The starting design is a 69-residue minibinder that lays two helices and their connecting loop against CSON001848, a protein from Culicoides. Nothing here is measured in a lab: the structures are predicted, and each outcome is a computed judgement of the interface.

The target sequence, possibly one domain of the protein: MENNENTSSPLNTKSAVKEQLKKFYFTEKDRLDSFKHWPFDDKSPCNIAKMAEAGFFWCGNEREIDSAACFLCNKHLDGWEEEDDPWLEHSKHAPQCLFAKTGKPEGELTVEEILNIFETMLKNFVERKFTGEKMLVKKMVEQKRKELTKSMFR

The starting binder: MKLHKKFLKKNKPIVILAADDDDDISEEEKLKKIQKQFNKIKNEYRKEDVDKESVKIIRETMKSALKQL

Co-folded model of the target and the binder:
Amino acid sequence: MENNENTSSPLNTKSAVKEQLKKFYFTEKDRLDSFKHWPFDDKSPCNIAKMAEAGFFWCGNEREIDSAACFLCNKHLDGWEEEDDPWLEHSKHAPQCLFAKTGKPEGELTVEEILNIFETMLKNFVERKFTGEKMLVKKMVEQKRKELTKSMFR
Amino acid sequence: MKLHKKFLKKNKPIVILAADDDDDISEEEKLKKIQKQFNKIKNEYRKEDVDKESVKIIRETMKSALKQL
């Protein structure tokens, strides 16, 4: 099943395209699926469904079980309490986050809001790659300068 | 169905996607092309509420943009 479909074309392989989207946690389902361990049940305002609706994915482990982060602004929050409202915590701690400003789950967003959010995600992705490339070039220039200095001062 | 009719009328974006697989184009230039495509879609759907079909169209467009990067 996955063999020939995955080797033909990226546009024809649903698994490859879905995998790229999963790494961004762009959809509520991907964020919901990230919650392997969460200390609060469905009765709590900060249950996993409400966490995912408010833009959070789980990034904890067995020692930091309540660590979560926003898919768009990457704000990391922990120390959640049973009665916390995920939307209020999101907007309180990350007031500039475009998703937090909407205060809406995925299904209530307008077309323009969805595209603005996704465009912001792509800008962040490109900026991270560009910043990484600038750091690499700076390291190469620094290394070359050190090599030239070494040969001058032998 | 609605999605098929729209794409059939705008087959040009599919051809542009194939050409944008060129490795000579910088990531910044790819992002500018993607933003232009998004602006056209934003203008077309500016005041429309999202339904399940609109979400599917938008998600497929986003997936296509990710492949360009």

The binder's first helix follows the target helix that runs from Val111 to Lys129. Its Phe38 rests against the target's Leu115, Phe118 and Glu119, while its Gln35 and Lys42 make polar contacts with Glu119. In the loop, binder Val50 meets the target's Thr110 and Val111. The second helix brings Ile58, Met62 and Leu66 to a hydrophobic surface that includes the target's Leu21, Phe26, Ile114 and Phe118. Each trial mutates the incumbent, the best binder so far.

## Trial 1: F38L

With F38L, the binder is predicted to bind far better, and this variant becomes the incumbent. The smaller side chain in the first helix keeps the target's Phe118 and Glu119 but lets go of Leu115. Elsewhere, binder Val50 gains a backbone hydrogen bond to the target's Leu109, Ile14 reaches Val111, Ile58 moves from Val111 to Phe26, and Leu66 leaves Leu21 and Phe118. The gain may come from this reseating more than from the leucine's own contacts.

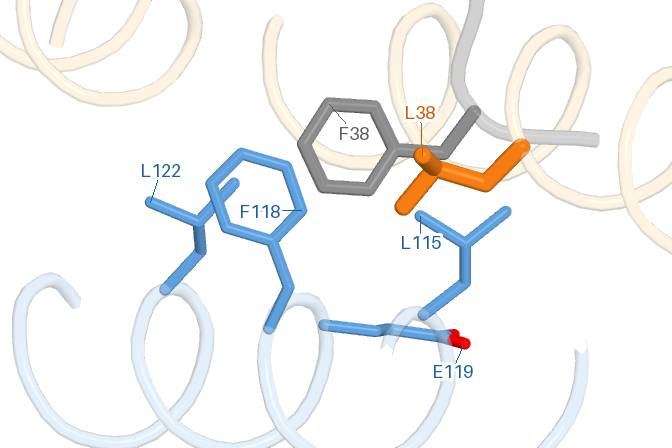
F38L beside the target's Leu115, Phe118, Glu119 and Leu122, with the old side chain gray, the new one orange and target residues blue. Only one of the repeated predictions is pictured each time, with dashes for its possible hydrogen bonds; a bond that most other predictions lack is treated as absent in the text.

## Trial 2: D49E, V55I

D49E and V55I leave computed binding about the same, and the incumbent stays. Both add a carbon without changing chemistry. In the loop, Glu49 only grazes the target around Leu109, as the aspartate does, and in the second helix Ile55 meets the target's Glu106 just as valine does.

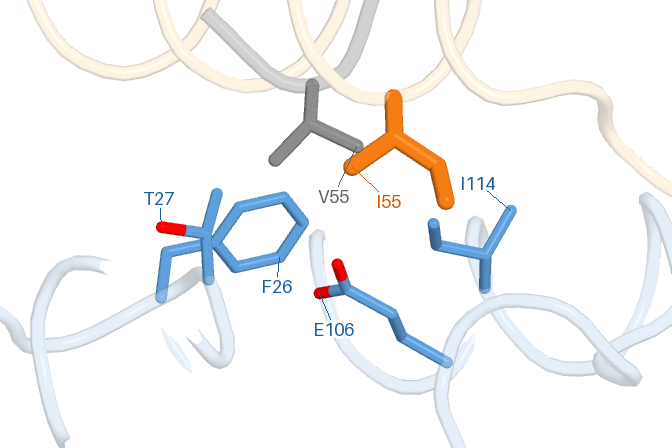
V55I with the target's Phe26, Thr27, Glu106 and Ile114.

## Trial 3: R46K, A65R, L66F

Computed binding drops sharply with R46K, A65R and L66F, and no reliable complex emerges. In the incumbent, loop residue Arg46 holds the target's Glu112 by a salt bridge and a backbone hydrogen bond. Binder Ala65 sits against the target's Leu122, and Leu66 against Phe24 and Phe125. Larger side chains could crowd that hydrophobic patch, but the three mutations cannot be separated.

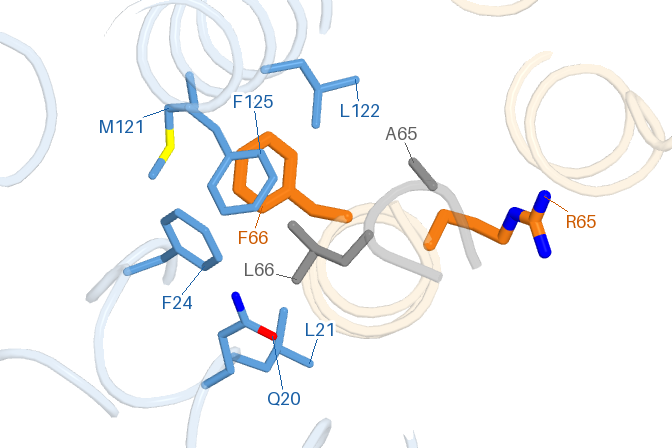
L66F and A65R laid onto the incumbent's pose, with the target's Leu21, Phe24, Leu122 and Phe125.

## Trial 4: Q35R, L66F, K67E

The combination of Q35R, L66F and K67E is predicted to bind far worse. Arg35 gains a salt bridge to the target's Glu119, Glu67 stays by Val17, and Phe66 trades Phe125 for Phe118, Met121 and Leu122. But the binder shifts, and its loop loses backbone hydrogen bonds to the target's Leu109 and Val111. L66F is shared with the previous trial, which makes the ring a suspect, though it is not isolated.

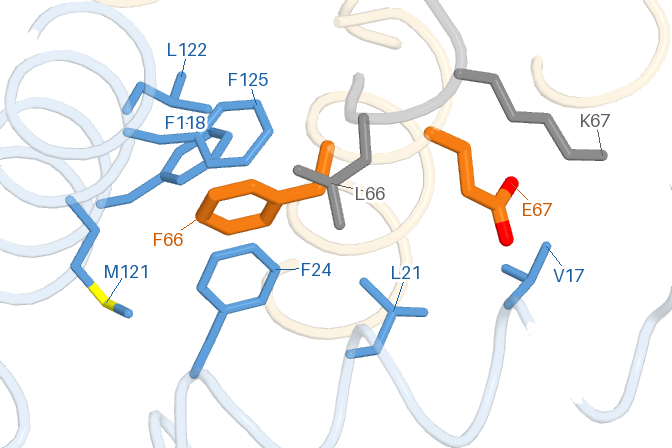
L66F and K67E with the target's Val17, Phe24, Phe118, Met121, Leu122 and Phe125.

## Trial 5: V50A

V50A lowers computed binding. The incumbent's valine nestles against the target's Leu109 and Ile114 and hydrogen-bonds to the Leu109 backbone, whereas alanine merely brushes Val111. Since even the backbone bond goes, the branched side chain probably helps hold the loop in place.

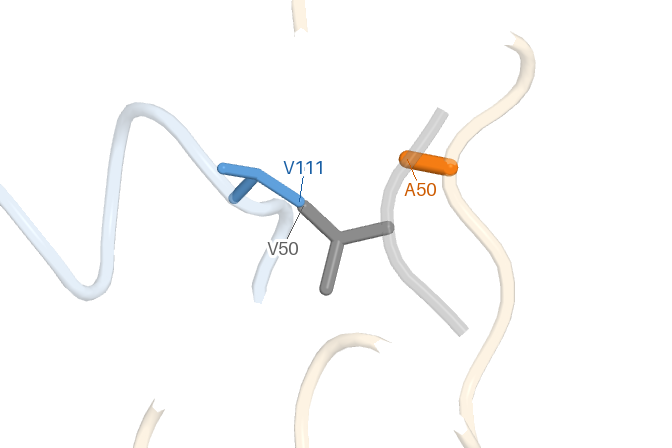
V50A near the target's Val111, with the old binder laid onto the new pose.

## Trial 6: Q35K, L66M

Computed binding goes up with Q35K and L66M, giving a new incumbent. Lys35 replaces a neutral hydrogen bond to the target's Glu119 with a salt bridge. Met66 keeps the target's Phe24 and Phe125 and adds Leu21 and Leu122, plausibly because an unbranched, flexible chain can follow an uneven surface. Either mutation could carry the gain.

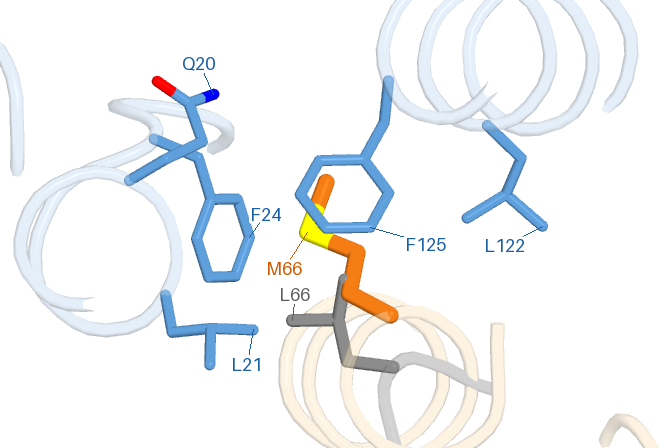
L66M among the target's Gln20, Leu21, Phe24, Leu122 and Phe125.

## Trial 7: L31R, K35R, R59K

Together, L31R, K35R and R59K are predicted to bind far worse, and the binder cannot be placed with confidence. L31R puts a charge where leucine covers the target's Leu122, and K35R alters the partner of Glu119. Binder Arg59 lies across the target's Phe24, Phe26 and Thr27 and pairs with Asp30. Lysine keeps its charge but lacks the flat guanidinium that suits aromatic neighbours. Any of these could contribute.

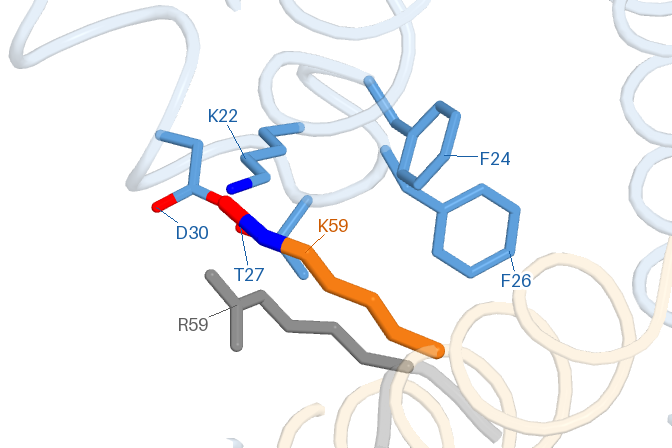
R59K with the target's Lys22, Phe24, Phe26, Thr27 and Asp30.

## Trial 8: V55Y

V55Y alone sends computed binding steeply down, leaving no dependable pose. The valine sits against the target's Glu106, near the start of the binder's second helix. Isoleucine is tolerated there in trial 2, so the likely problem is the bulk and shape of the ring.

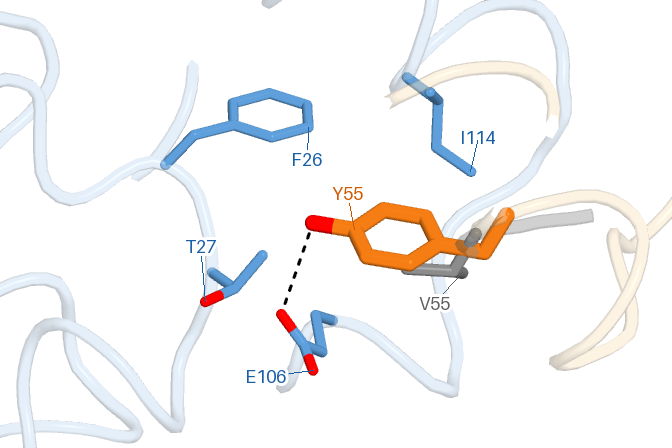
V55Y with the target's Phe26, Thr27, Glu106 and Ile114.

## Trial 9: V50I, I58M, A65R

A variant carrying V50I, I58M and A65R is predicted to bind far worse, with its placement uncertain. All three alter hydrophobic contacts: Val50 with the target's Val111 and Ile114, Ile58 with Phe26, Ile114 and Phe118, and Ala65 with Leu122. As in trial 3, a long charged side chain beside Leu122 looks unsuitable, but it again has company.

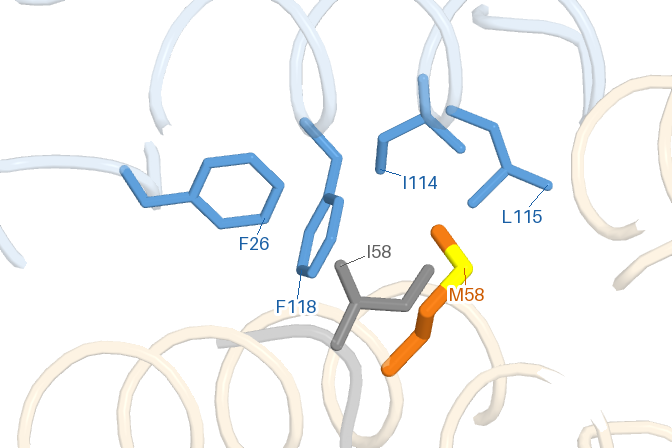
I58M laid onto the incumbent's pose, with the target's Phe26, Ile114, Leu115 and Phe118.

## Trial 10: M66W, L69I

M66W with L69I brings a large fall in computed binding. Trp66 touches a broad patch, including the target's Phe118 and Met121, and hydrogen-bonds to the Lys22 backbone. The terminal Ile69 leaves the target's Leu122 and Val126 for Phe125 and Lys18. The binder shifts, and its loop loses backbone bonds to the target's Val111 and Glu112. The resemblance to trial 4 suggests that a ring at 66 makes local contacts at the loop's expense.

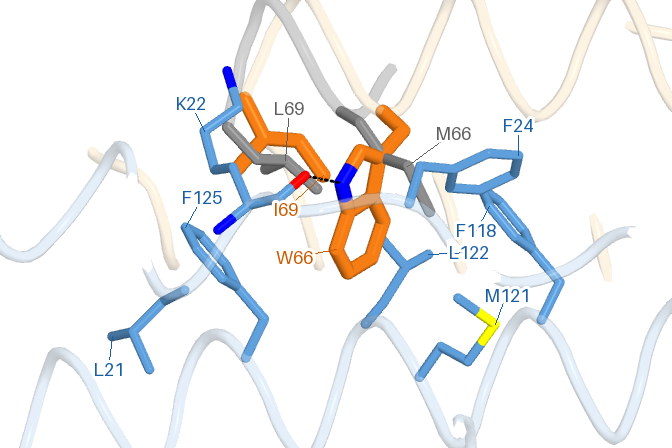
M66W and L69I with the target's Lys22, Phe24, Phe118, Met121 and Phe125, the old binder laid onto the new pose.

## Trial 11: K42L

On its own, K42L is predicted to bind far worse, and no trustworthy complex forms. From the first helix, the lysine runs along the target's Glu112 and Leu115, hydrogen-bonds to Asn116 and makes a salt bridge with Glu119. Leucine can offer only nonpolar contact, so the charged tip is probably what this acidic stretch needs.

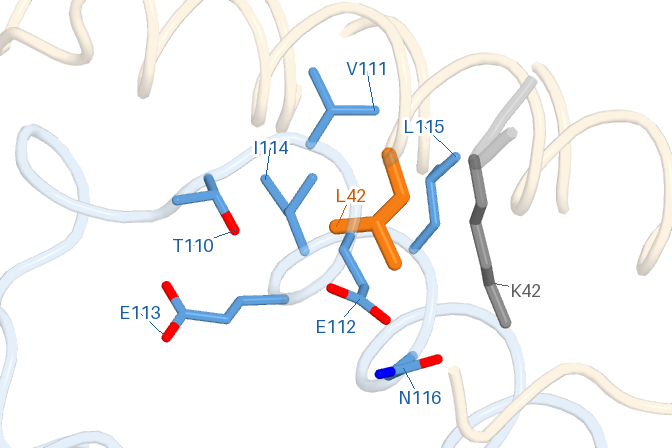
K42L laid onto the incumbent's pose, with target residues Thr110 through Asn116.

## Trial 12: V55I, M62L

Computed binding goes down heavily with V55I and M62L, and the pose becomes uncertain. Val55 borders the target's Glu106, while Met62 lies among Phe24, Phe26, Phe118 and Met121. Both replacements are conservative, and the contacts do not explain so large an effect.

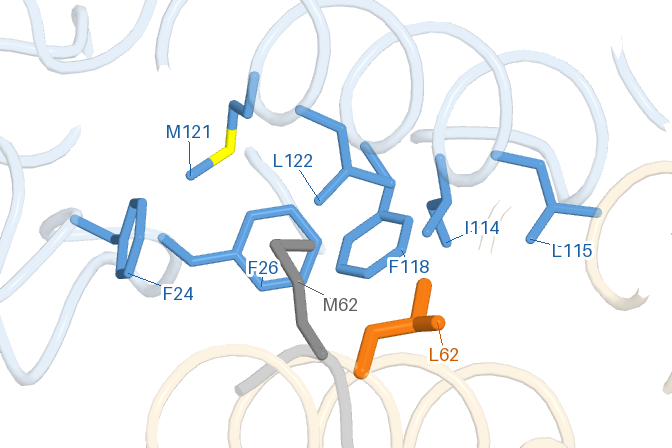
M62L with the target's Phe24, Phe26, Phe118, Met121 and Leu122.

## Trial 13: I58V, R59V, K67R

I58V, R59V and K67R are predicted to bind far worse, with no settled placement. Valine at 58 has less to offer the target's Phe26, Ile114 and Phe118, and valine at 59 cannot pair with Asp30. Valine also favors helices poorly. K67R, beside the target's Leu21, looks milder, but none is tested alone.

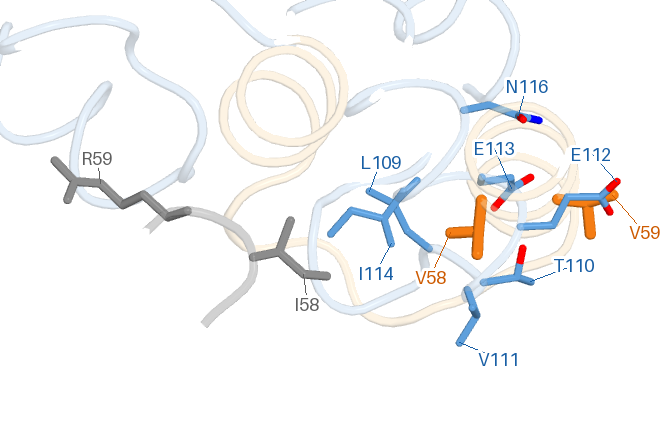
I58V and R59V laid onto the incumbent's pose, with target residues Leu109 through Ile114 and Asn116.

## Trial 14: K47D, D49K, M62L

With K47D, D49K and M62L, the binder is predicted to bind better and takes over as incumbent. Lys49 turns a marginal loop position into a salt bridge with the target's Glu108, although Asp47 brings a like charge close to Glu112. Leu62 keeps the methionine's partners and adds the target's Leu122. The credit cannot be divided, but leucine at 62 is evidently acceptable in this setting, despite trial 12.

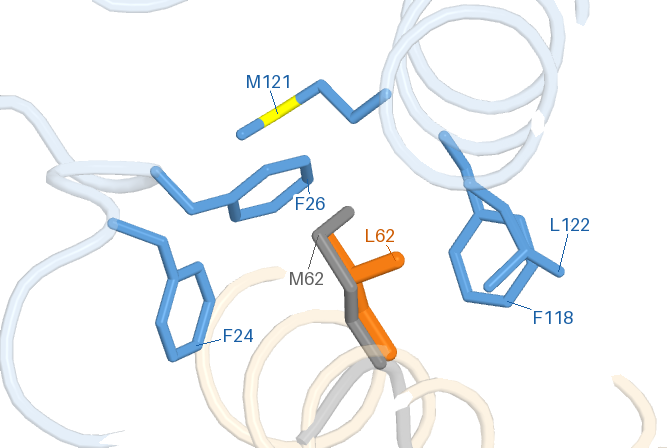
M62L among the target's Phe24, Phe26, Phe118, Met121 and Leu122.

## Trial 15: L38F

Restoring phenylalanine with L38F leaves computed binding essentially unchanged, so the incumbent keeps leucine. Both side chains now touch the target's Leu115, Phe118 and Glu119, though with the ring binder Lys35 loses its salt bridge and Ile34 leaves the target's Leu122. The large effect in trial 1 therefore seems to depend on the surrounding sequence.

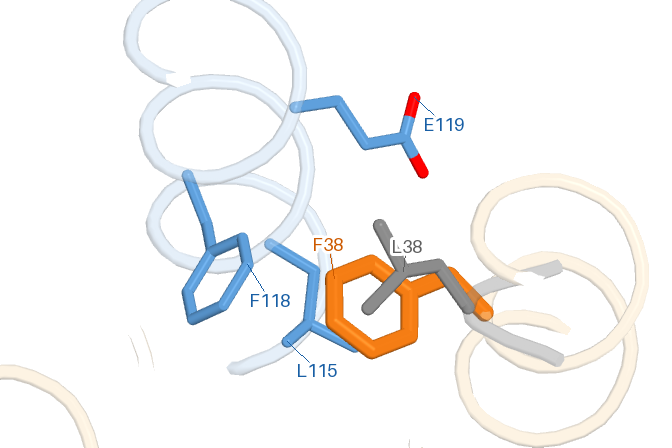
L38F beside the target's Leu115, Phe118 and Glu119.

## Trial 16: K42R, K63E

The pair K42R and K63E is predicted to bind worse. Arg42 reproduces the lysine's contacts, including those with the target's Asn116 and Glu119. Glu63, however, leaves the target's Phe24 and only skims Lys22. Binder Arg59 and Leu62 also lose Phe24, and Met66 exchanges Leu21 for Met121. This loosening along the second helix points toward K63E without proving it.

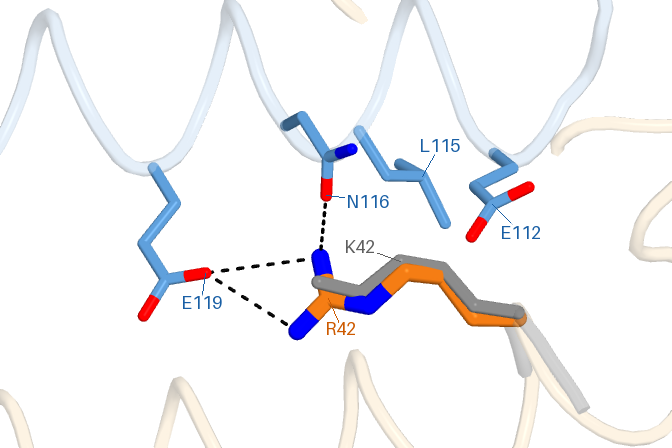
K42R with the target's Glu112, Leu115, Asn116 and Glu119.

## Trial 17: L38F, L62M, M66L

Reverting three positions through L38F, L62M and M66L drives computed binding far down. Phe38 keeps the same partners, but Met62 lacks the target's Phe26 and Leu122, and Leu66 swaps Leu21 for Leu122. Binder Arg59 and Thr61 also lose contact with the target's Phe24 and Phe118, respectively. As L38F alone is neutral, the second-helix mutations are the likelier cause, perhaps in combination with it.

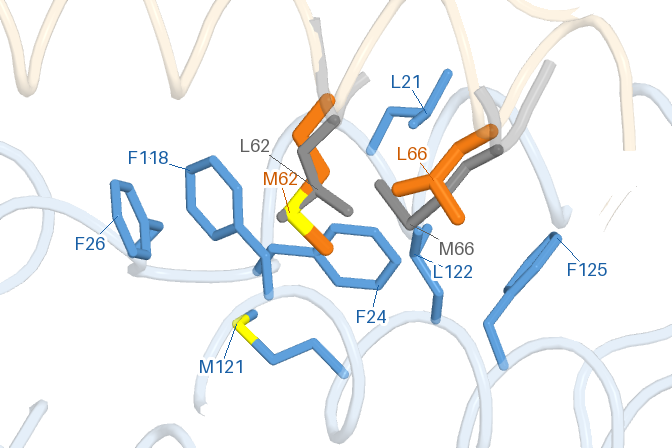
L62M and M66L with the target's Leu21, Phe24, Phe26, Phe118, Leu122 and Phe125.

## Trial 18: D47S, K49R

D47S and K49R make no clear difference to computed binding, and neither is kept. Ser47 removes the like charge near the target's Glu112, while Arg49 touches Glu108 without the salt bridge. The effects may cancel, or both may be small.

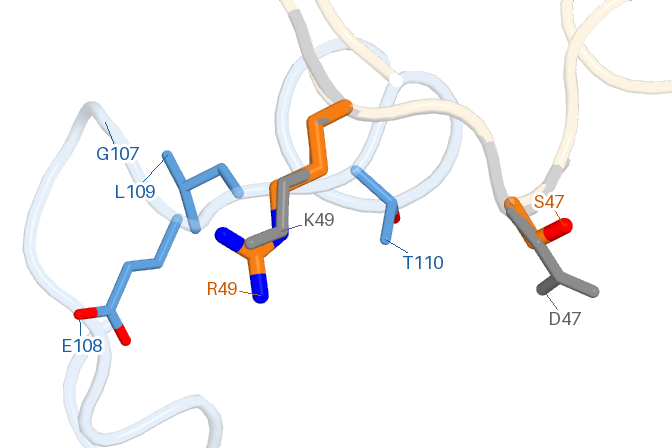
K49R and D47S with the target's Gly107, Glu108, Leu109 and Thr110.

## Trial 19: E48Q, V55I

Computed binding holds about level with E48Q and V55I, and the incumbent stands. Gln48 retains the hydrogen bond to the target's Val111, which uses the backbone and so need not depend on side-chain charge. Ile55 meets the target's Glu106 and Ile114, as valine does.

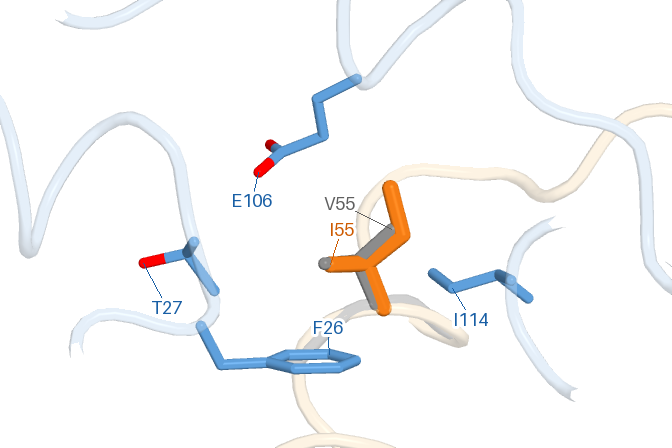
V55I beside the target's Phe26, Thr27, Glu106 and Ile114.

## What the target wants

The best design is the one from trial 14, carrying Q35K, F38L, K47D, D49K, M62L and M66L's reverse, L66M. It is predicted to bind far better than the start, with a confidently modelled interface.

Its sequence: MKLHKKFLKKNKPIVILAADDDDDISEEEKLKKIKKQLNKIKNEYRDEKVDKESVKIIRETLKSAMKQL

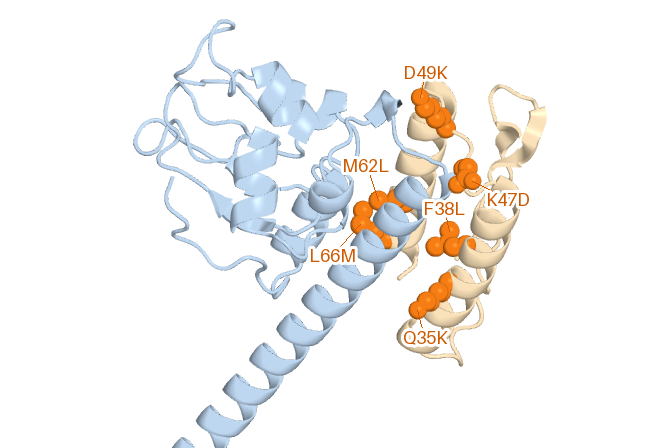
The final complex, with the target pale blue, the binder pale orange and side chains that differ from the start as orange spheres.

The predictions favor aliphatic side chains over the target's hydrophobic surface around Phe24, Phe26, Phe118 and Leu122. Binder Ile58, Leu62 and the flexible Met66 cover it, with a small Ala65 alongside. Position 38 takes leucine or, in the final setting, phenylalanine.

Around that surface, they favor positive charges facing the target's acids: Lys42 and Lys35 at Glu119, Arg46 at Glu112, Lys49 at Glu108 and Arg59 at Asp30. Only Lys42 is tested alone, so its case is the firmest. The binder's loop should keep Val50 and its backbone hydrogen bonds to the target's Leu109, Val111 and Glu112.

The predictions argue against tyrosine at binder position 55, alanine at 50 and leucine at 42. On evidence from combined mutations, they also disfavor rings at 66, arginine at 65 and glutamate at 63. Extra contacts at the end of the second helix appear to be a poor trade when the loop loses its hold.